User: The target is a PTS EIIA type-2 domain-containing protein from Enterococcus.

Target sequence: MDIGQLIDERFILFDEQIRTKEELFTQASVLFESSGVISNIKKYKNDLFRREKQTSTGIEDHFGIPHAKSKAVLRPAIAFVKSSPITDYQAIDGTAVTYSFVIAVPEKSTDDHLIILSNLARLLMHEGFRNAVKKAEDASDIINNIQSNQSEKREPV

Starting minibinder: GKKMKLLEKFVDDFADELADNPKFSPEKNAYLTYAVIAIVYRDHFPDDSDEKYRKTSSEMLAFFNEQVAKYRKERQ

Predicted structure:
Amino acid sequence: MDIGQLIDERFILFDEQIRTKEELFTQASVLFESSGVISNIKKYKNDLFRREKQTSTGIEDHFGIPHAKSKAVLRPAIAFVKSSPITDYQAIDGTAVTYSFVIAVPEKSTDDHLIILSNLARLLMHEGFRNAVKKAEDASDIINNIQSNQSEKREPV
Amino acid sequence: GKKMKLLEKFVDDFADELADNPKFSPEKNAYLTYAVIAIVYRDHFPDDSDEKYRKTSSEMLAFFNEQVAKYRKERQ
């Protein structure tokens, strides 16, 4: 399970001043560029908007998984952003995205794309995971929640 | 085609995993499940019409629900 290897404290942001899709994509791109994940903020951000324009990547319950394959991405990574409700970014149930897992995937990595989306979707299907994300107050809470849920989903109850 | 078989495999694998989660309800999670399937579909078929996208995504959700039920029955 690779999700815990793709996210770390550098990629986790809590920022109530983020209120628009533009601000979200900008801040996620800055995080990725400063960490060497992407080579070009403008290119990656434009690719996020291009993908989002096709169909919304908001899923449900204020969660979104904005993503793009991009030539600007040098290695796969996931950023987490807790923002204000973003009213120009709606999930399929009509909720405004507030909890975003922003996914960067190199353009040539088709297998990584499916693996990352599949594994993140599995976490998001667990109500306990979603509730822990909503209650999280810092980066450690997010990282611990991901690690705990990756370990526990293999064990019988 | 080859891309459609990859989508079907993704949906089947997803159902297989979630069938083992006793707290997962296809009914309670229908929007979330649909959204994930539809997102993965669009990623692999960016040029399909909106009509085909919605129809295929709905068919894949129905397939997902059938597979969850199948796997749960097999594991009882």

Reply: All structures and outcomes here come from computed predictions, not measurements.

User: What do tyrosine in place of the binder's Phe24 and valine in place of its Arg42 do to the strength of the complex?

Reply: They are predicted to weaken it greatly. Phe24, in a loop, only grazes target Met125, while Arg42, on helix 2, rests against target Arg51, Gln54 and Thr55. The variant cannot be placed reliably on the target, and neither edit can be blamed alone.

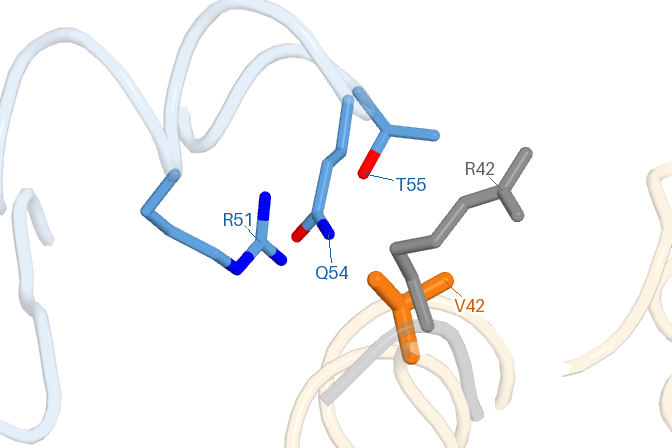
Valine (orange) in place of binder Arg42 (gray), with target Arg51, Gln54 and Thr55 (blue). These views use one predicted model apiece and draw its polar contacts as dashes; only those that persist from model to model count as bonds in the text.

User: How does alanine in place of binder Val36 affect affinity?

Reply: Predicted affinity decreases. Val36, on helix 2, sits against target Ala121. No dependable complex emerges with alanine, which may be too small to fill this hydrophobic contact.

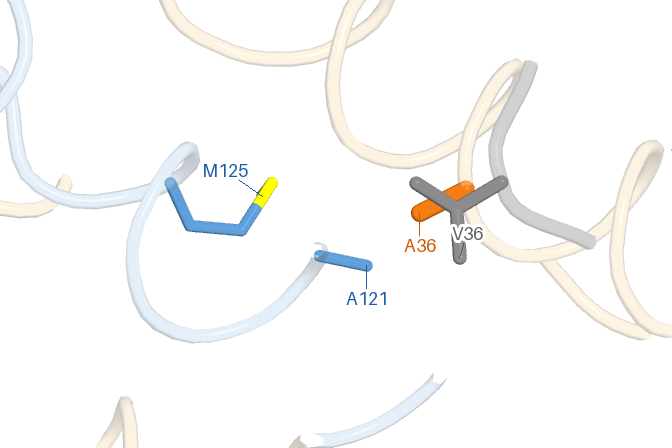
Alanine in place of binder Val36, with target Ala121 and Met125.

User: With valine in place of Leu18 and tyrosine in place of Asp43, where does the binder stand?

Reply: Behind the best design so far in predicted binding. Leu18, on helix 1, contacts target Met125. Asp43, on helix 2, forms a salt bridge with target Arg51 and hydrogen bonds with target His67 and His113. Losing that polar network could be costly, but the edits come together and the variant's placement is uncertain.

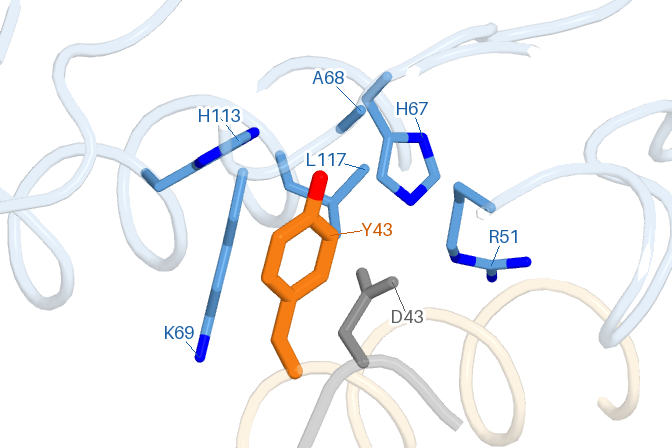
Tyrosine in place of binder Asp43, with target Arg51, His67 and His113.

User: Give me a call on glutamine in place of binder Arg42: keep, cut or indifferent?

Reply: Cut; predicted binding worsens, with no trustworthy arrangement of the complex. Arg42 changes alone this round, suggesting that its reach or charge matters along target Arg51, Gln54 and Thr55. Glutamine, like the earlier valine, is shorter and neutral.

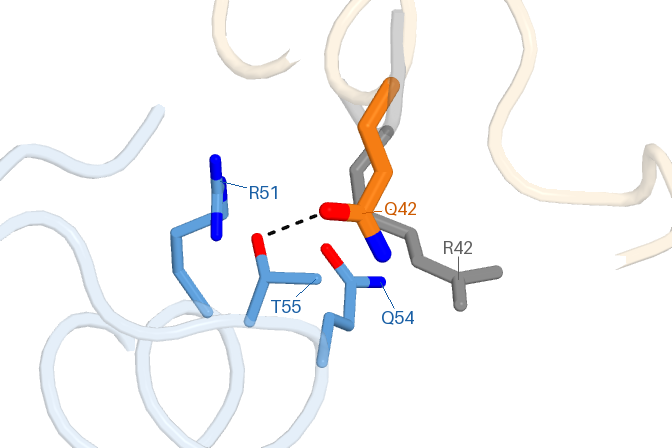
Glutamine in place of binder Arg42, with target Arg51, Gln54 and Thr55.

User: Tag alanine in place of binder Tyr31: better, worse or tie?

Reply: A predicted tie. Tyr31, on helix 2, lies against target Glu60, Ile92 and Asp93, whereas alanine just brushes Glu60. The ring's contacts seem dispensable. The starting design remains the best so far.

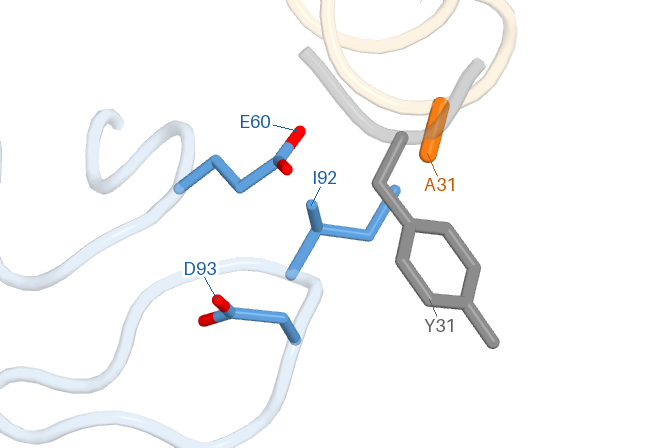
Alanine in place of binder Tyr31, with target Glu60, Ile92 and Asp93.

User: What does isoleucine in place of binder His44 do to the complex?

Reply: It strengthens it greatly in the prediction, and is carried forward. On helix 2, histidine skims target Thr110 and Leu114, and isoleucine only skims Leu114. Elsewhere, binder Leu6 gains contact with target Leu114 and binder Asn29 with target Met125, while binder Tyr31 leaves target Asp93. A nonpolar side chain may suit the neighbouring leucine, though the local contacts hardly explain so large a gain.

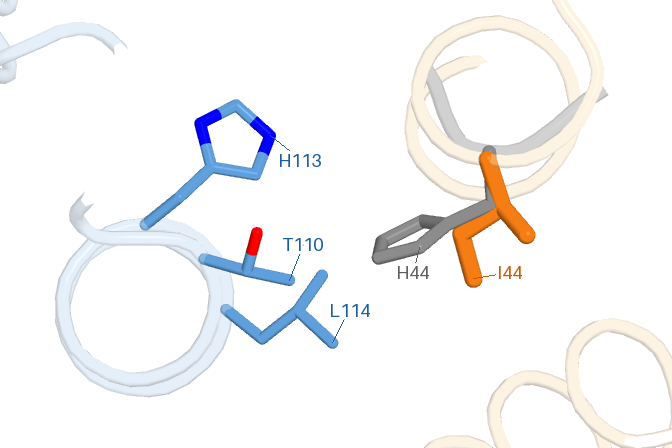
Isoleucine in place of binder His44, with target Thr110, His113 and Leu114.

User: Evaluate the effect on affinity of glutamine in place of binder Pro46.

Reply: Computed affinity falls sharply, and no reliable placement emerges. Pro46 scarcely reaches target Gln54, so direct contact explains little. Its rigid ring may help shape the loop after helix 2.

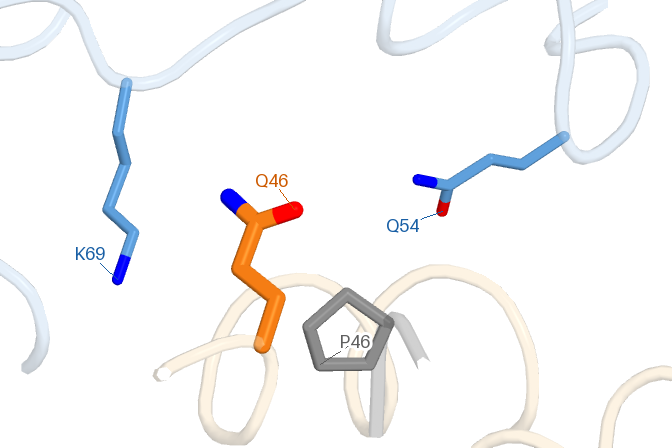
Glutamine in place of binder Pro46, with target Gln54 and Lys69.

User: Where do aspartate in place of Glu17 and glycine in place of Tyr31 put the binder?

Reply: Ahead of the best design so far in modelled binding, so both stay. On helix 1, Glu17 forms a salt bridge with target Arg122; aspartate keeps the contact without the bridge. Tyr31 by now only grazes target Glu60 and Ile92, and glycine grazes just Glu60, while binder Ala35 settles against target Ile92. Removing the ring may make room, but neither edit can take sole credit.

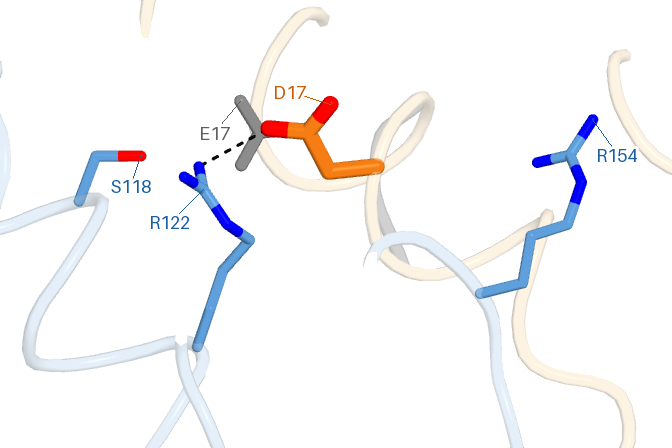
Aspartate in place of binder Glu17, with target Ser118, Arg122 and Arg154.

User: Keep, cut or indifferent on tryptophan in place of binder Asp13?

Reply: Indifferent; predicted binding is flat, so Asp13 stays. This helix 1 aspartate has no lasting target contact. Tryptophan lies against target Ser118 and Arg122, and binder Val40 picks up target Leu117, yet the added contact brings no clear benefit.

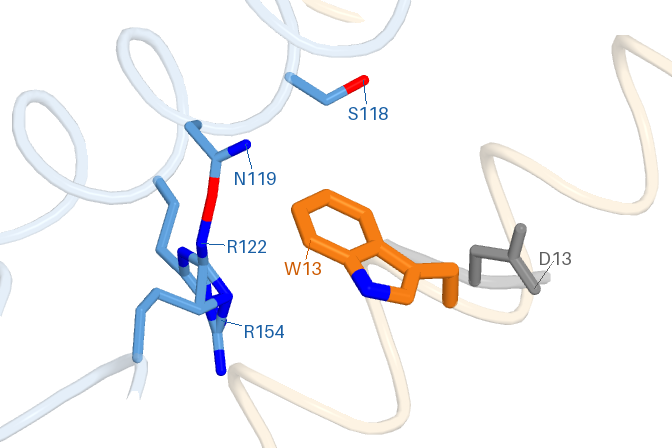
Tryptophan in place of binder Asp13, with target Ser118 and Arg122.

User: Better, worse or tie for tyrosine in place of binder Asp20 with glutamate in place of binder Asn21?

Reply: A computed tie, so neither loop edit is kept. Tyrosine reaches target Arg154, where Asp20 has no steady partner. Glutamate preserves Asn21's hydrogen bond to target His126 and adds a salt bridge to target Arg122. The cost of shedding water may offset such gains.

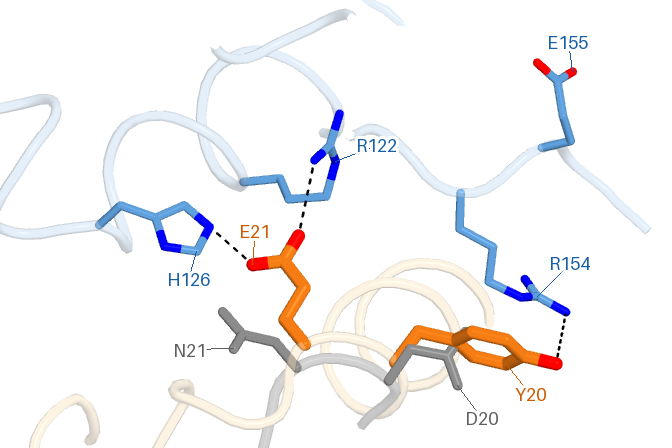
Tyrosine and glutamate in place of binder Asp20 and Asn21, with target Arg122, His126 and Arg154.

User: What does isoleucine in place of binder Phe10 do to the strength of the complex?

Reply: It is predicted to strengthen it, and is carried forward. Phe10, on helix 1, presses on target Ser118, which isoleucine hardly reaches. Binder Phe14 trades target Ala121 for Ser118, and target His126 gains a hydrogen bond from binder Asp17 and contact with binder Leu18. Binder Phe24 loses target Met125. The smaller side chain may let helix 1 seat itself better.

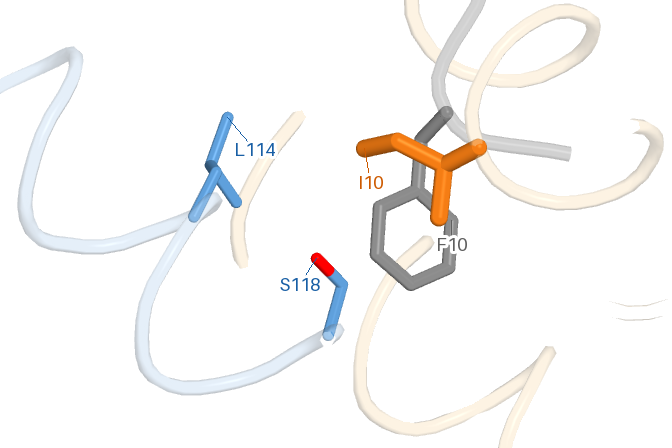
Isoleucine in place of binder Phe10, with target Leu114 and Ser118.

User: How does aspartate in place of binder Asn21 affect affinity?

Reply: No discernible effect is predicted, so Asn21 stays. Both residues touch target His126 and hydrogen bond to it, suggesting that this contact needs no charge.

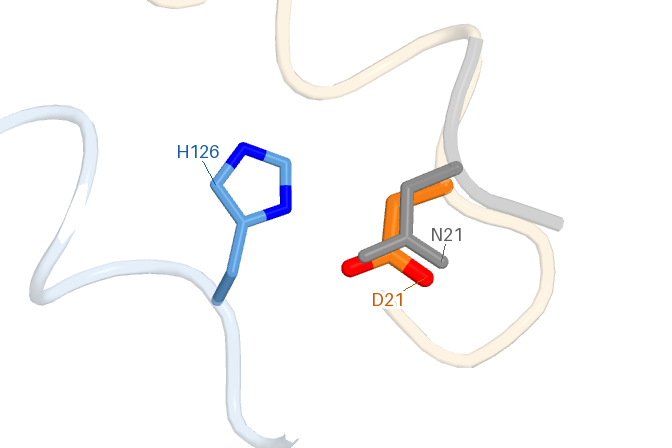
Aspartate in place of binder Asn21, with target His126.

User: Where does the binder stand with leucine in place of Phe14?

Reply: Level with the best design so far in predicted binding, so Phe14 stays. Leucine keeps this helix 1 position's contacts with target Arg122 and Met125 but loses Ser118, and binder Asp43 loses its hydrogen bond to target His113. A nonaromatic hydrophobic residue apparently suffices.

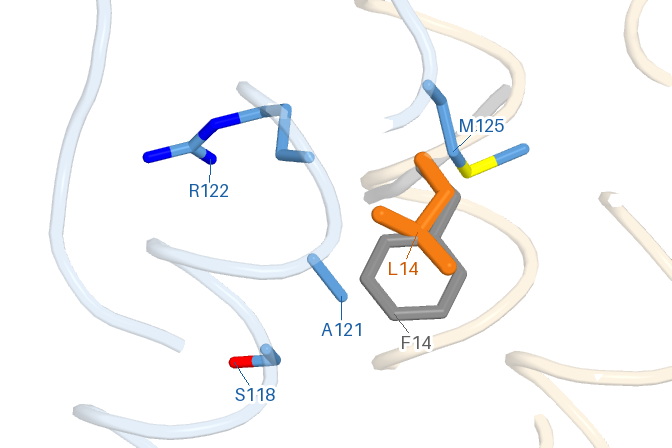
Leucine in place of binder Phe14, with target Ser118, Arg122 and Met125.

User: What is the call on serine in place of binder Tyr53?

Reply: Indifferent; modelled binding is flat, and Tyr53 stays. Serine gives up this helix 3 residue's contact with target Thr55, but binder Arg42 gains a hydrogen bond to that threonine, which may compensate.

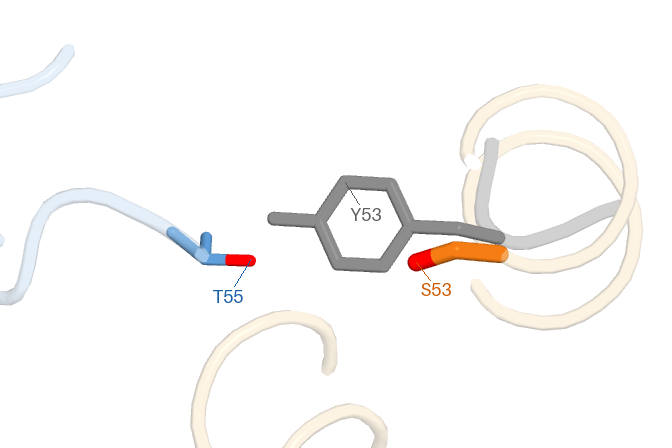
Serine in place of binder Tyr53, with target Thr55.

User: Tag tryptophan in place of binder Ile44: better, worse or tie?

Reply: Worse, as predicted binding goes, so Ile44 stays. Isoleucine now rests against target Leu114. Tryptophan contacts both that residue and target Thr110, but its bulky ring may fit awkwardly.

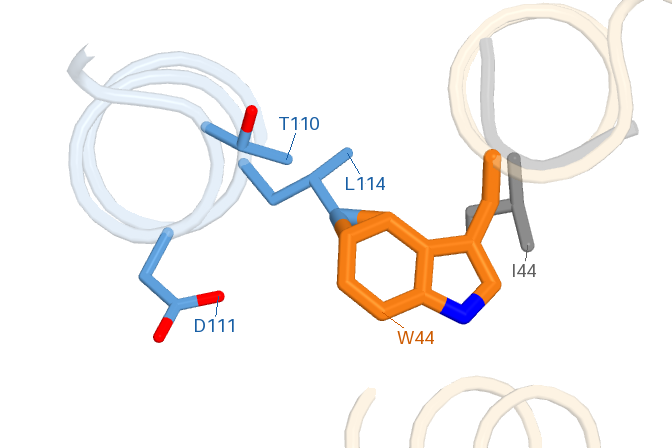
Tryptophan in place of binder Ile44, with target Thr110, Asp111 and Leu114.

User: What does valine in place of binder Ile44 do to the complex?

Reply: Nothing notable in the prediction, so isoleucine remains. Both lie against target Leu114. Considering histidine and tryptophan too, this position seems to prefer a compact aliphatic side chain to a ring.

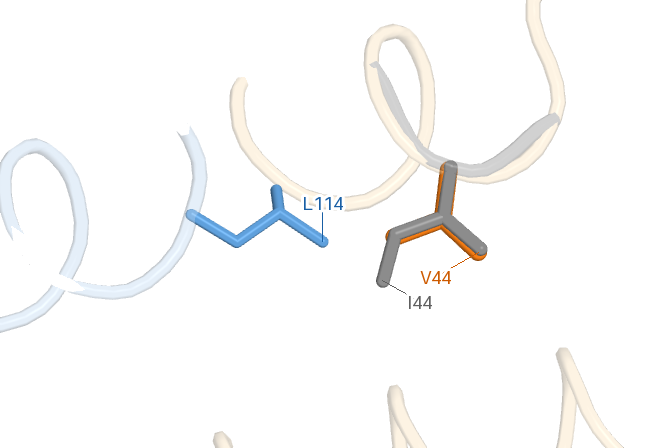
Valine in place of binder Ile44, with target Leu114.

User: Which design is best overall?

Reply: This one: GKKMKLLEKIVDDFADDLADNPKFSPEKNAGLTYAVIAIVYRDIFPDDSDEKYRKTSSEMLAFFNEQVAKYRKERQ

It carries isoleucine in place of Phe10, aspartate in place of Glu17, glycine in place of Tyr31 and isoleucine in place of His44. It ranks far above the start in predicted binding, with a confidently modelled interface.

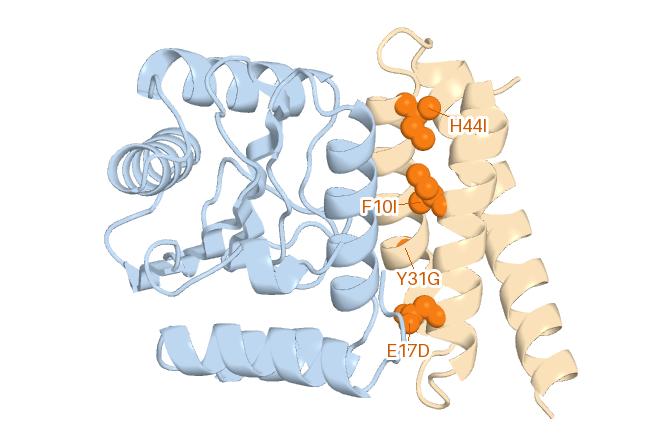
The whole final complex, with the target pale blue, the binder pale orange and side chains that differ from the start as orange spheres.

User: What does this target want from a binder?

Reply: The predictions favor hydrophobic cover for the target's Leu114, Leu117, Ala121 and Met125. On the binder, that means isoleucine or valine at 44, valine rather than alanine at 36, and phenylalanine or leucine at 14. Binder Leu18, Leu32, Ile39 and Val40 extend this surface, though none is tested alone.

They also favor keeping binder Arg42 along target Arg51, Gln54 and Thr55. In the final model, binder Asp43 engages target Arg51, His67 and His113, and binder Asp17 pairs with target Arg122 and His126, though neither contribution is isolated. Asparagine or aspartate at binder position 21 also hydrogen bonds to that last histidine.

Around the binder's edges, the predictions favor isoleucine over phenylalanine at 10 and proline at 46, and tolerate small residues at 31 and 53. They count against shortening Val36 or Arg42, replacing Leu18 and Asp43 together, and putting a ring at 44. Extra contacts, as at 13, 20 and 21, do not by themselves improve predicted binding.